Substitutions in a minibinder against a bacterial DUF3261 domain-containing protein

An arginine on one strand of this bacterial DUF3261 domain-containing protein offers a binder both a positive charge and a long side chain to lean against. The site around it combines leucines and polar residues on neighbouring strands with the target's C-terminal tail. The structures described here are computed, and every effect on binding is a prediction rather than a measurement.

Target sequence: MFRLSFCLCVLLVGCATQAPPAPVAAADTLPPLRLSPASLGRSLSLQQRLTFLADGRQRSVEALLEADPQQVQLLVLAMGQTGSRLRWDGQTLQEQRAAWLPPQVQGARVLDDLQLSLWPAPAIQAALPAGWQLQADGDHRVLSHDGQPRWTMQRLAADTIRLDNLVQGYQLTIETAAEAVPSDVPAQ

Starting minibinder, 86 residues: MLSDEEIERIFLEKSRERFGDRLSEEEKRKLAKRLLRQFKQSIKLQKEFGAEYNLENALSFFNQVARFEESRIFGRNSDDPADLNQ

The predicted pose of the binder on its target:
Amino acid sequence: MFRLSFCLCVLLVGCATQAPPAPVAAADTLPPLRLSPASLGRSLSLQQRLTFLADGRQRSVEALLEADPQQVQLLVLAMGQTGSRLRWDGQTLQEQRAAWLPPQVQGARVLDDLQLSLWPAPAIQAALPAGWQLQADGDHRVLSHDGQPRWTMQRLAADTIRLDNLVQGYQLTIETAAEAVPSDVPAQ
Amino acid sequence: MLSDEEIERIFLEKSRERFGDRLSEEEKRKLAKRLLRQFKQSIKLQKEFGAEYNLENALSFFNQVARFEESRIFGRNSDDPADLNQ
Repeated sequence: MFRLSFCLCVLLVGCATQAPPAPVAAADTLPPLRLSPASLGRSLSLQQRLTFLADGRQRSVEALLEADPQQVQLLVLAMGQTGSRLRWDGQTLQEQRAAWLPPQVQGARVLDDLQLSLWPAPAIQAALPAGWQLQADGDHRVLSHDGQPRWTMQRLAADTIRLDNLVQGYQLTIETAAEAVPSDVPAQ
Repeated sequence: MLSDEEIERIFLEKSRERFGDRLSEEEKRKLAKRLLRQFKQSIKLQKEFGAEYNLENALSFFNQVARFEESRIFGRNSDDPADLNQ
């Protein structure tokens, strides 16, 4: 195999020494938390405007979030059209994504941002991998890797939060309309 | 110049067409009322982008959100993936 011979030479050098463990690399991505739907601890039906600011460009979309103990579903609407539809049932994440949706608007990341903002802090903390910590109070959340902030959230008003993804370099402002009554028709 | 009541009635008719006997009449009526509420909130959220409370926008909203609701209730394959490329 084209590069296995080079790797074998490296392995022989490695076998000749008892090296210390590799240094812990800084996490350059946020963990995909995918918190269980049940860990939210309630049902939600939210209708939101999402405003992304990245690279000096601002884009807004509408999001409908439906969460119950069995599943989380997210619909992203842009200019009256479905840009992304996600279903997360605790085991499988399915996404149907329109080709015209800008790459900066990633439905799976929106789901992660919403879970980090909305799920109870103990549920998030229990799901974090080693080296990650969440500090949370009523108005702020900071997700850190080895003491280095990577994601933050600040409540600006009762209906408005701003979050910063410091790893990928975007800000997201989330404006929530009044919480609607969850659908009476359960998932089947 | 449509009223809330007229759009709700249209949403009920559209719910009957889309869901047939898969939902009860009561479930369709509740869905129509819920969709009207969500449509009004969508207009409010998007007002600075020129969103208007009219029939064309209401029907577009219904089509997008009814698919979402259908997927939520019945699972992951009521829609053709090609529908998202329009």

The binder's second helix pairs Arg34 with target Glu66 and Ser42 with target Glu62, and lays Leu45 along target residues 47 to 49. From its third helix, Phe68 covers a patch that includes target Leu64, Leu75 and the arginine, Arg85, while Ile73 meets the tail. A long loop ends the binder. Each design is made from and compared with the best so far, called the template.

Lys30→Arg, in the second helix, leaves predicted binding about the same. The lysine rests against Asp184 in the target's tail, and arginine adds a salt bridge there, perhaps too exposed to water to be worth much. The template keeps lysine.

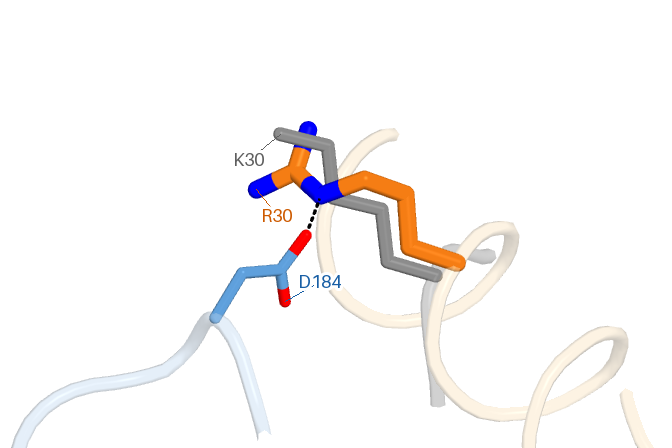
Lys30→Arg beside target Asp184, with the old side chain in gray, the new one in orange and the target in blue. Throughout, dashed lines are the polar contacts of just the one model drawn; some don't hold up in repeat predictions, and the text doesn't count them.

Asn77→Phe, in the binder's terminal loop, is predicted to boost binding. Asparagine has no lasting contact, whereas the ring lies across target Arg85, Leu86, Arg87, Gln94 and Glu95. Though mostly polar, these residues offer carbon-rich stretches that an aromatic ring probably covers well. The backbones of binder Ser78 and Asp80 also gain hydrogen bonds to target Gln96. Phe77 enters the template.

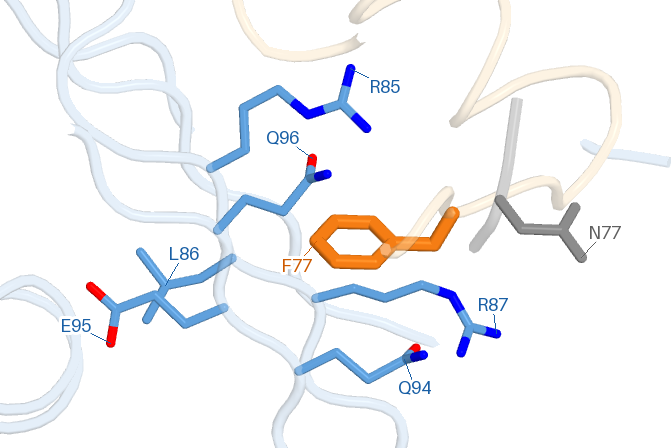
Asn77→Phe with target Arg85, Leu86, Arg87, Gln94, Glu95 and Gln96.

For Gln38→Phe/Phe74→Ser, in the second and third helices, the predicted effect is negative. Phe38 keeps the contacts with target Gln47 and reaches Leu64, but Ser74 gives up the ring's packing against target Gln188. The binder shifts, and its second helix loses packing along the tail. Either substitution could be responsible, and neither is kept.

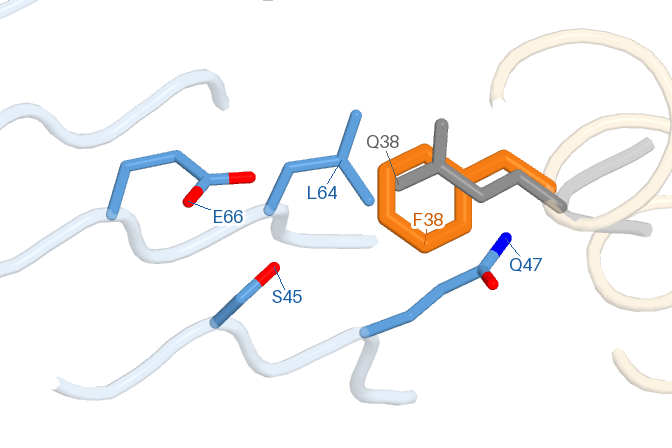
Gln38→Phe among target Ser45, Gln47, Leu64 and Glu66.

With Asp80→Asn/Pro81→Leu in the terminal loop, predicted affinity is lower. The backbone hydrogen bond of residue 80 moves from target Gln96 to Arg85, and Leu81 settles against Gln96, which proline only grazes. Binder Leu84 leaves target Ala98, and binder Glu69 loses its bond to target Ser183. Removing proline may loosen the loop, though the pair cannot be separated.

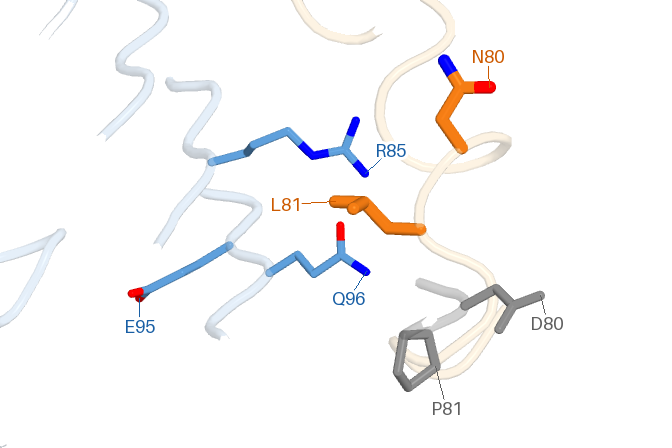
Asp80→Asn/Pro81→Leu near target Arg85, Glu95 and Gln96, with the old binder overlaid on the new pose.

Ile73→Tyr, in the third helix, is predicted to diminish binding greatly. Isoleucine nestles against target Val185 and Gln188 and shares a backbone hydrogen bond with the latter. Tyrosine holds none of these, and binder Glu27 and Arg34 lose their packing on the tail too. The larger ring probably does not fit where the tail meets the binder, and Ile73 stays.

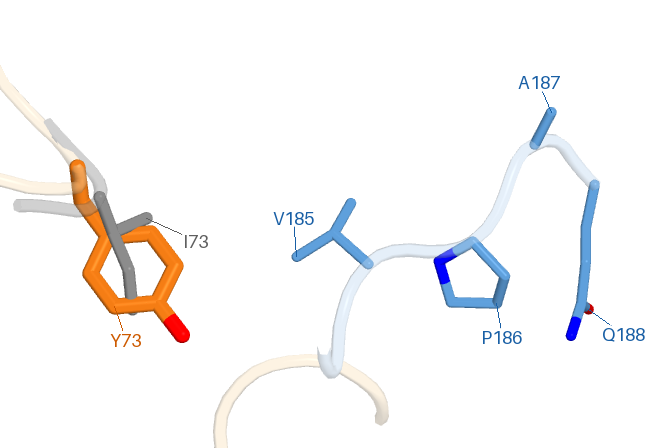
Ile73→Tyr with target Val185, Pro186, Ala187 and Gln188.

Leu84→Pro, near the binder's end, is predicted to be harmless but brings no gain. Leucine touches target Thr82, Gln96, Arg97 and Ala98, while proline finds no stable partner. That packing therefore seems to contribute little. The template is unchanged.

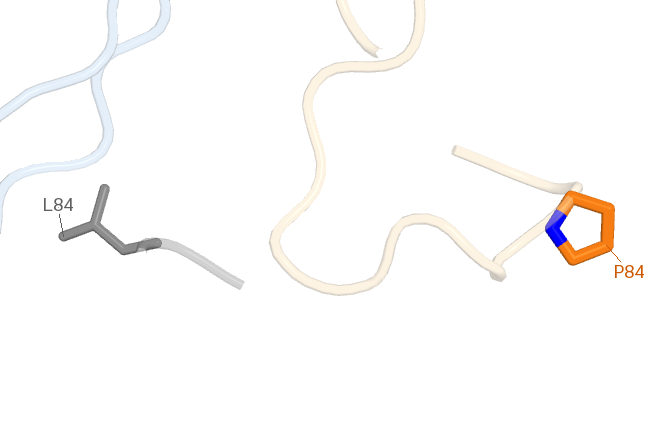
Leu84→Pro, with the old binder overlaid on the new pose and no target residue near enough to draw.

The loop design Ser78→Asp/Asp80→Ala makes little difference to predicted affinity. Both original residues bond to target Gln96 through their backbones. Afterwards Asp78 bonds to target Gln94, and Ala80 only brushes Arg85 and Gln96. These polar contacts appear exchangeable, and the pair is not carried forward.

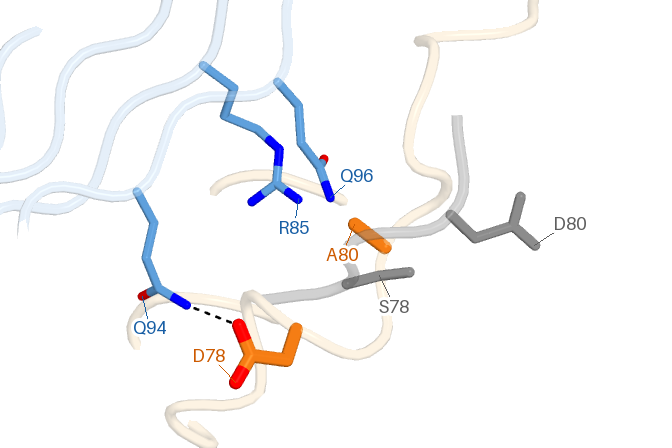
Ser78→Asp/Asp80→Ala beside target Arg85, Gln94 and Gln96.

With Ile73→Gln, predicted binding is weaker. Like tyrosine, glutamine loses the hold on target Val185 and Gln188, and here binder Glu27 and Lys30 also part from the tail. Since a flexible polar side chain and a large ring both fall short, the position likely calls for a compact hydrophobic one.

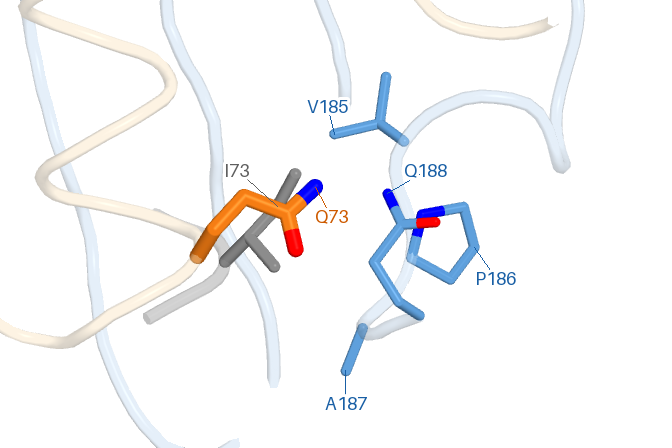
Ile73→Gln with the target's tail from Val185 to Gln188.

Asn85→Leu, the binder's penultimate residue, has a neutral predicted effect. Asparagine touches target Thr82 and bonds to its backbone, and leucine trades that bond for wider packing on target Gln96, Arg97 and Ala98. Meanwhile binder Ser78, Asp80 and Leu84 lose contacts with Gln96, which may cancel any gain. Asn85 remains.

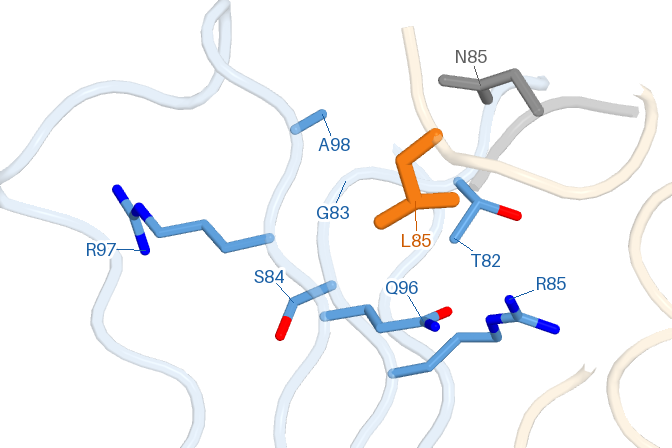
Asn85→Leu near target Thr82, Arg85, Gln96, Arg97 and Ala98, with the old binder overlaid on the new pose.

Ser42→Lys, in the second helix, is predicted to be very harmful. Serine forms a hydrogen bond with target Glu62. Lysine might seem a natural partner for that acid, but the complex can no longer be modelled reliably, so its contacts are unknown. A plausible reason is that there is room only for a short side chain.

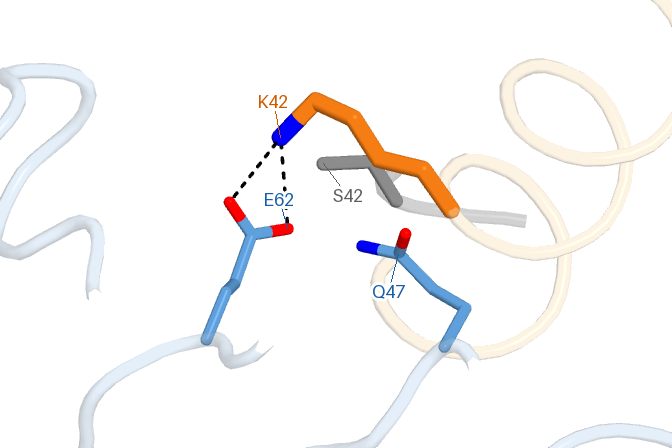
Ser42→Lys with target Gln47 and Glu62.

For Ser71→Asp/Arg76→Thr, in the third helix and the loop after it, predicted affinity is higher. Serine scarcely reaches target Gln73, whereas aspartate forms a salt bridge with target Arg85. Arg76 has no steady partner in the template, and threonine lightly meets target Gln73 and Arg87. Both substitutions make the binder more negative beside the target's arginines, which may explain the gain, but neither can be credited alone. Both join the template.

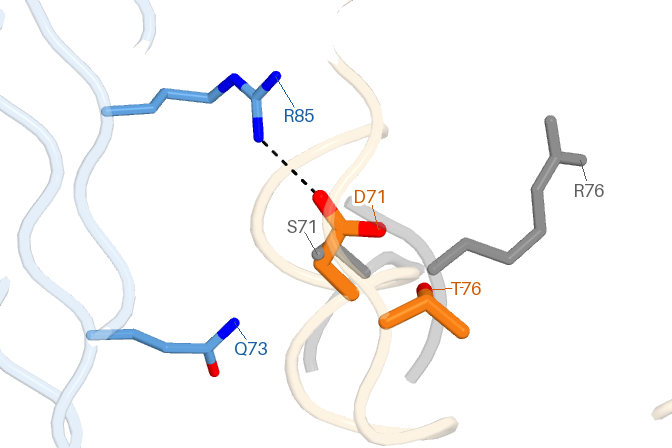
Ser71→Asp/Arg76→Thr beside target Gln73 and Arg85.

Phe77→Ala is predicted to diminish binding. The ring spans target Arg85 to Arg87 and Gln94 to Gln96, and alanine keeps hold of neither strand. Together with the asparagine comparison, this suggests that the broad aromatic surface is what counts at this loop position. Phe77 is retained.

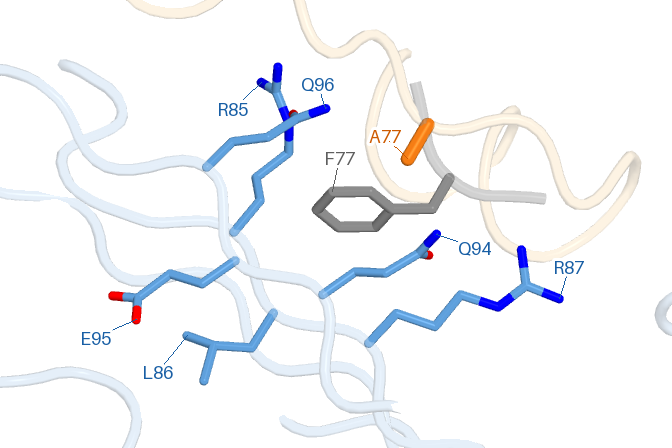
Phe77→Ala over target Arg85 to Arg87 and Gln94 to Gln96.

The predicted effect of Leu45→Arg/Val65→Leu, in the second and third helices, is negative. Leu45 sits against target Gln47, Gln48, Glu62 and Ala177. Arginine keeps the backbone bond to target Arg49 and adds a bond to the Thr176 backbone, but exchanges that packing for contact with the like-charged Arg49. Leu65 keeps target Leu75 and adds Leu64. Losing Leu45 seems the likelier cost, although it is not tested alone.

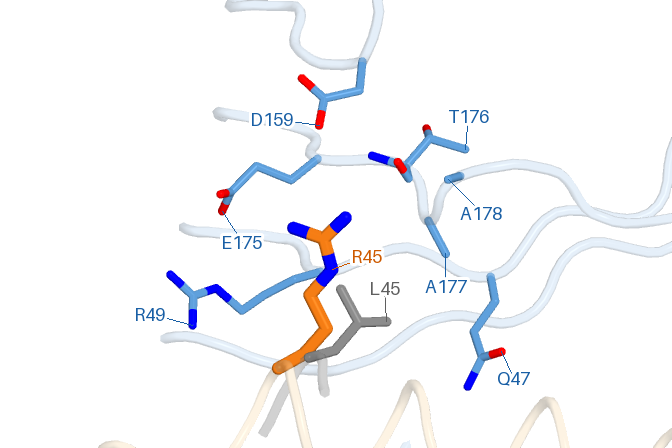
Leu45→Arg among target Gln47, Arg49, Glu175, Thr176 and Ala177.

Glu27→Ile/Asp71→Thr, also in those two helices, gives weaker predicted binding. Ile27 makes fuller contact with target Val185 than glutamate does. Thr71 touches target Gln73 but offers Arg85 a hydrogen bond in place of the salt bridge. The result fits a useful charge at position 71, though Ile27 may share the responsibility. The template stands.

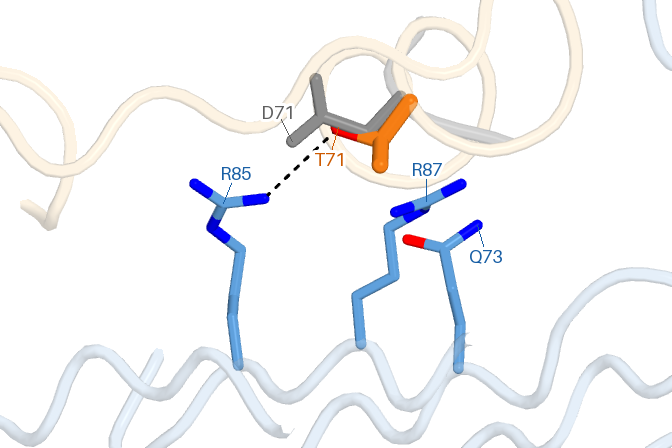
Asp71→Thr with target Gln73, Arg85 and Arg87.

After Gln64→Ala, in the third helix, predicted affinity is essentially unchanged. Glutamine makes a network of hydrogen bonds with target Gln81 and Thr82, while alanine merely skims target Leu75, Leu77 and Thr82. Those bonds may only repay the cost of shedding water, or contacts regained elsewhere, such as binder Phe49 with target Ser60, may compensate. Gln64 stays.

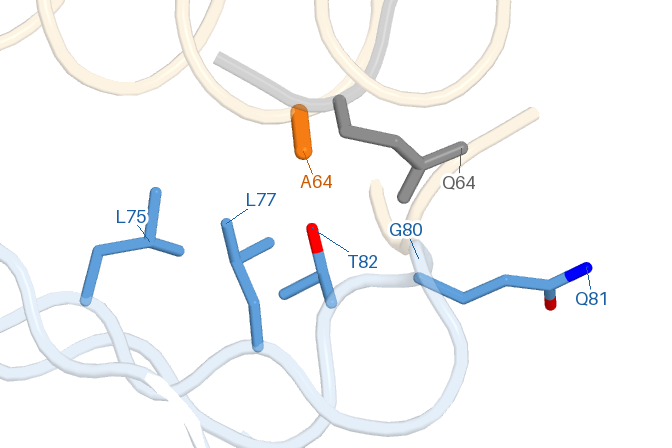
Gln64→Ala near target Leu75, Leu77, Gly80, Gln81 and Thr82.

Phe68→Trp/Ile73→Val, both in the third helix, is predicted to be harmful. Tryptophan covers the same patch as phenylalanine and also reaches target Arg85. Valine still touches target Val185 but lacks the backbone bond to Gln188, and binder Arg34 loses its salt bridge to target Glu66. The bigger ring may crowd the site, or valine may be too short to secure the tail.

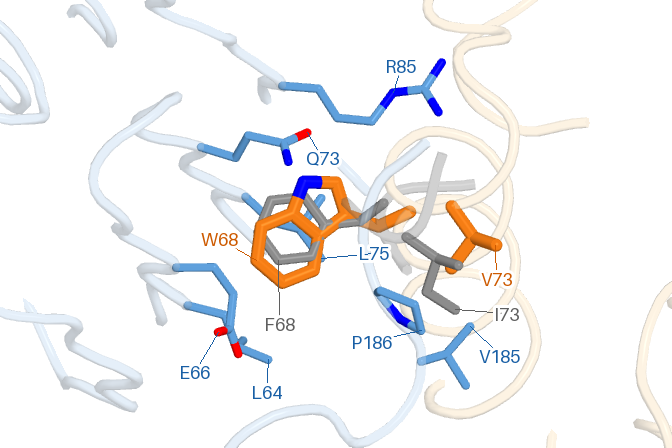
Phe68→Trp/Ile73→Val with target Leu64, Glu66, Gln73, Leu75, Arg85 and Val185.

With Phe74→Asn, at the end of the third helix, predicted affinity is lower. The ring's contact with target Gln188 disappears, and binder Ile73 and Lys30 lose their packing on the tail. Phe74 probably helps hold the tail in place, which agrees with the earlier design containing Ser74.

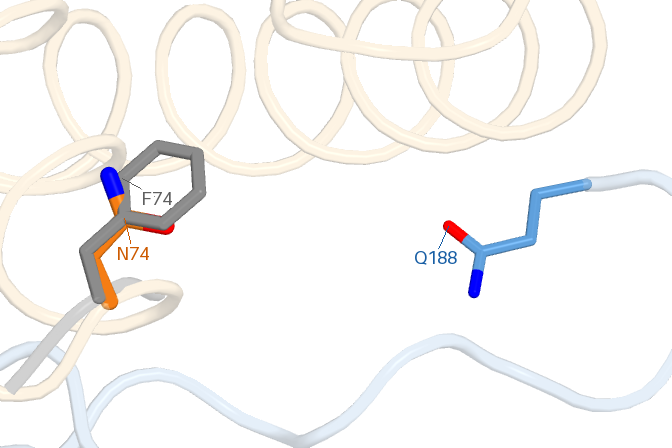
Phe74→Asn beside target Gln188.

The best design overall carries Ser71→Asp/Arg76→Thr/Asn77→Phe. Its predicted binding is far stronger than that of the starting minibinder, and its interface is modelled with confidence.

Final sequence: MLSDEEIERIFLEKSRERFGDRLSEEEKRKLAKRLLRQFKQSIKLQKEFGAEYNLENALSFFNQVARFEEDRIFGTFSDDPADLNQ

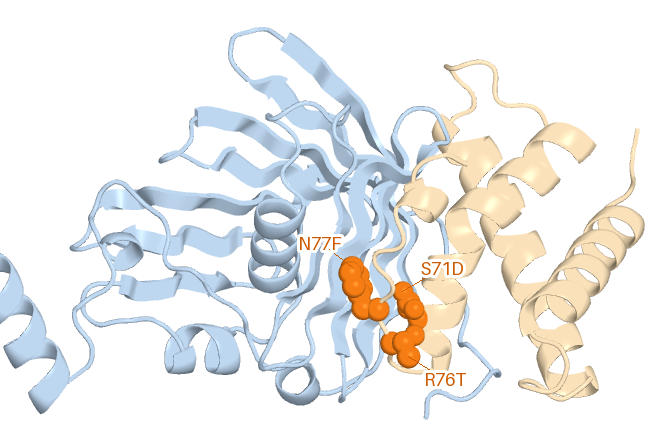
The final complex, with the target in pale blue, the binder in pale orange and the side chains that differ from the start as orange spheres.

The predictions favor a binder that covers the target's strands while holding its tail. On the strands, they favor an aromatic ring at binder position 77 and, as a pair, Asp71 facing target Arg85 with a neutral threonine at 76. At the tail, they prefer isoleucine at 73 and phenylalanine at 74. They also favor keeping the small Ser42 opposite target Glu62 and, on evidence from paired substitutions only, the hydrophobic Leu45 and Phe68.

Binder positions 30, 64, 84 and 85 tolerate the substitutions tried without predicted benefit, so an added contact is not in itself an improvement. The choices the predictions most disfavor are lysine at 42 and tyrosine at 73, followed by polar side chains at 73 or 74 and removal of the ring at 77.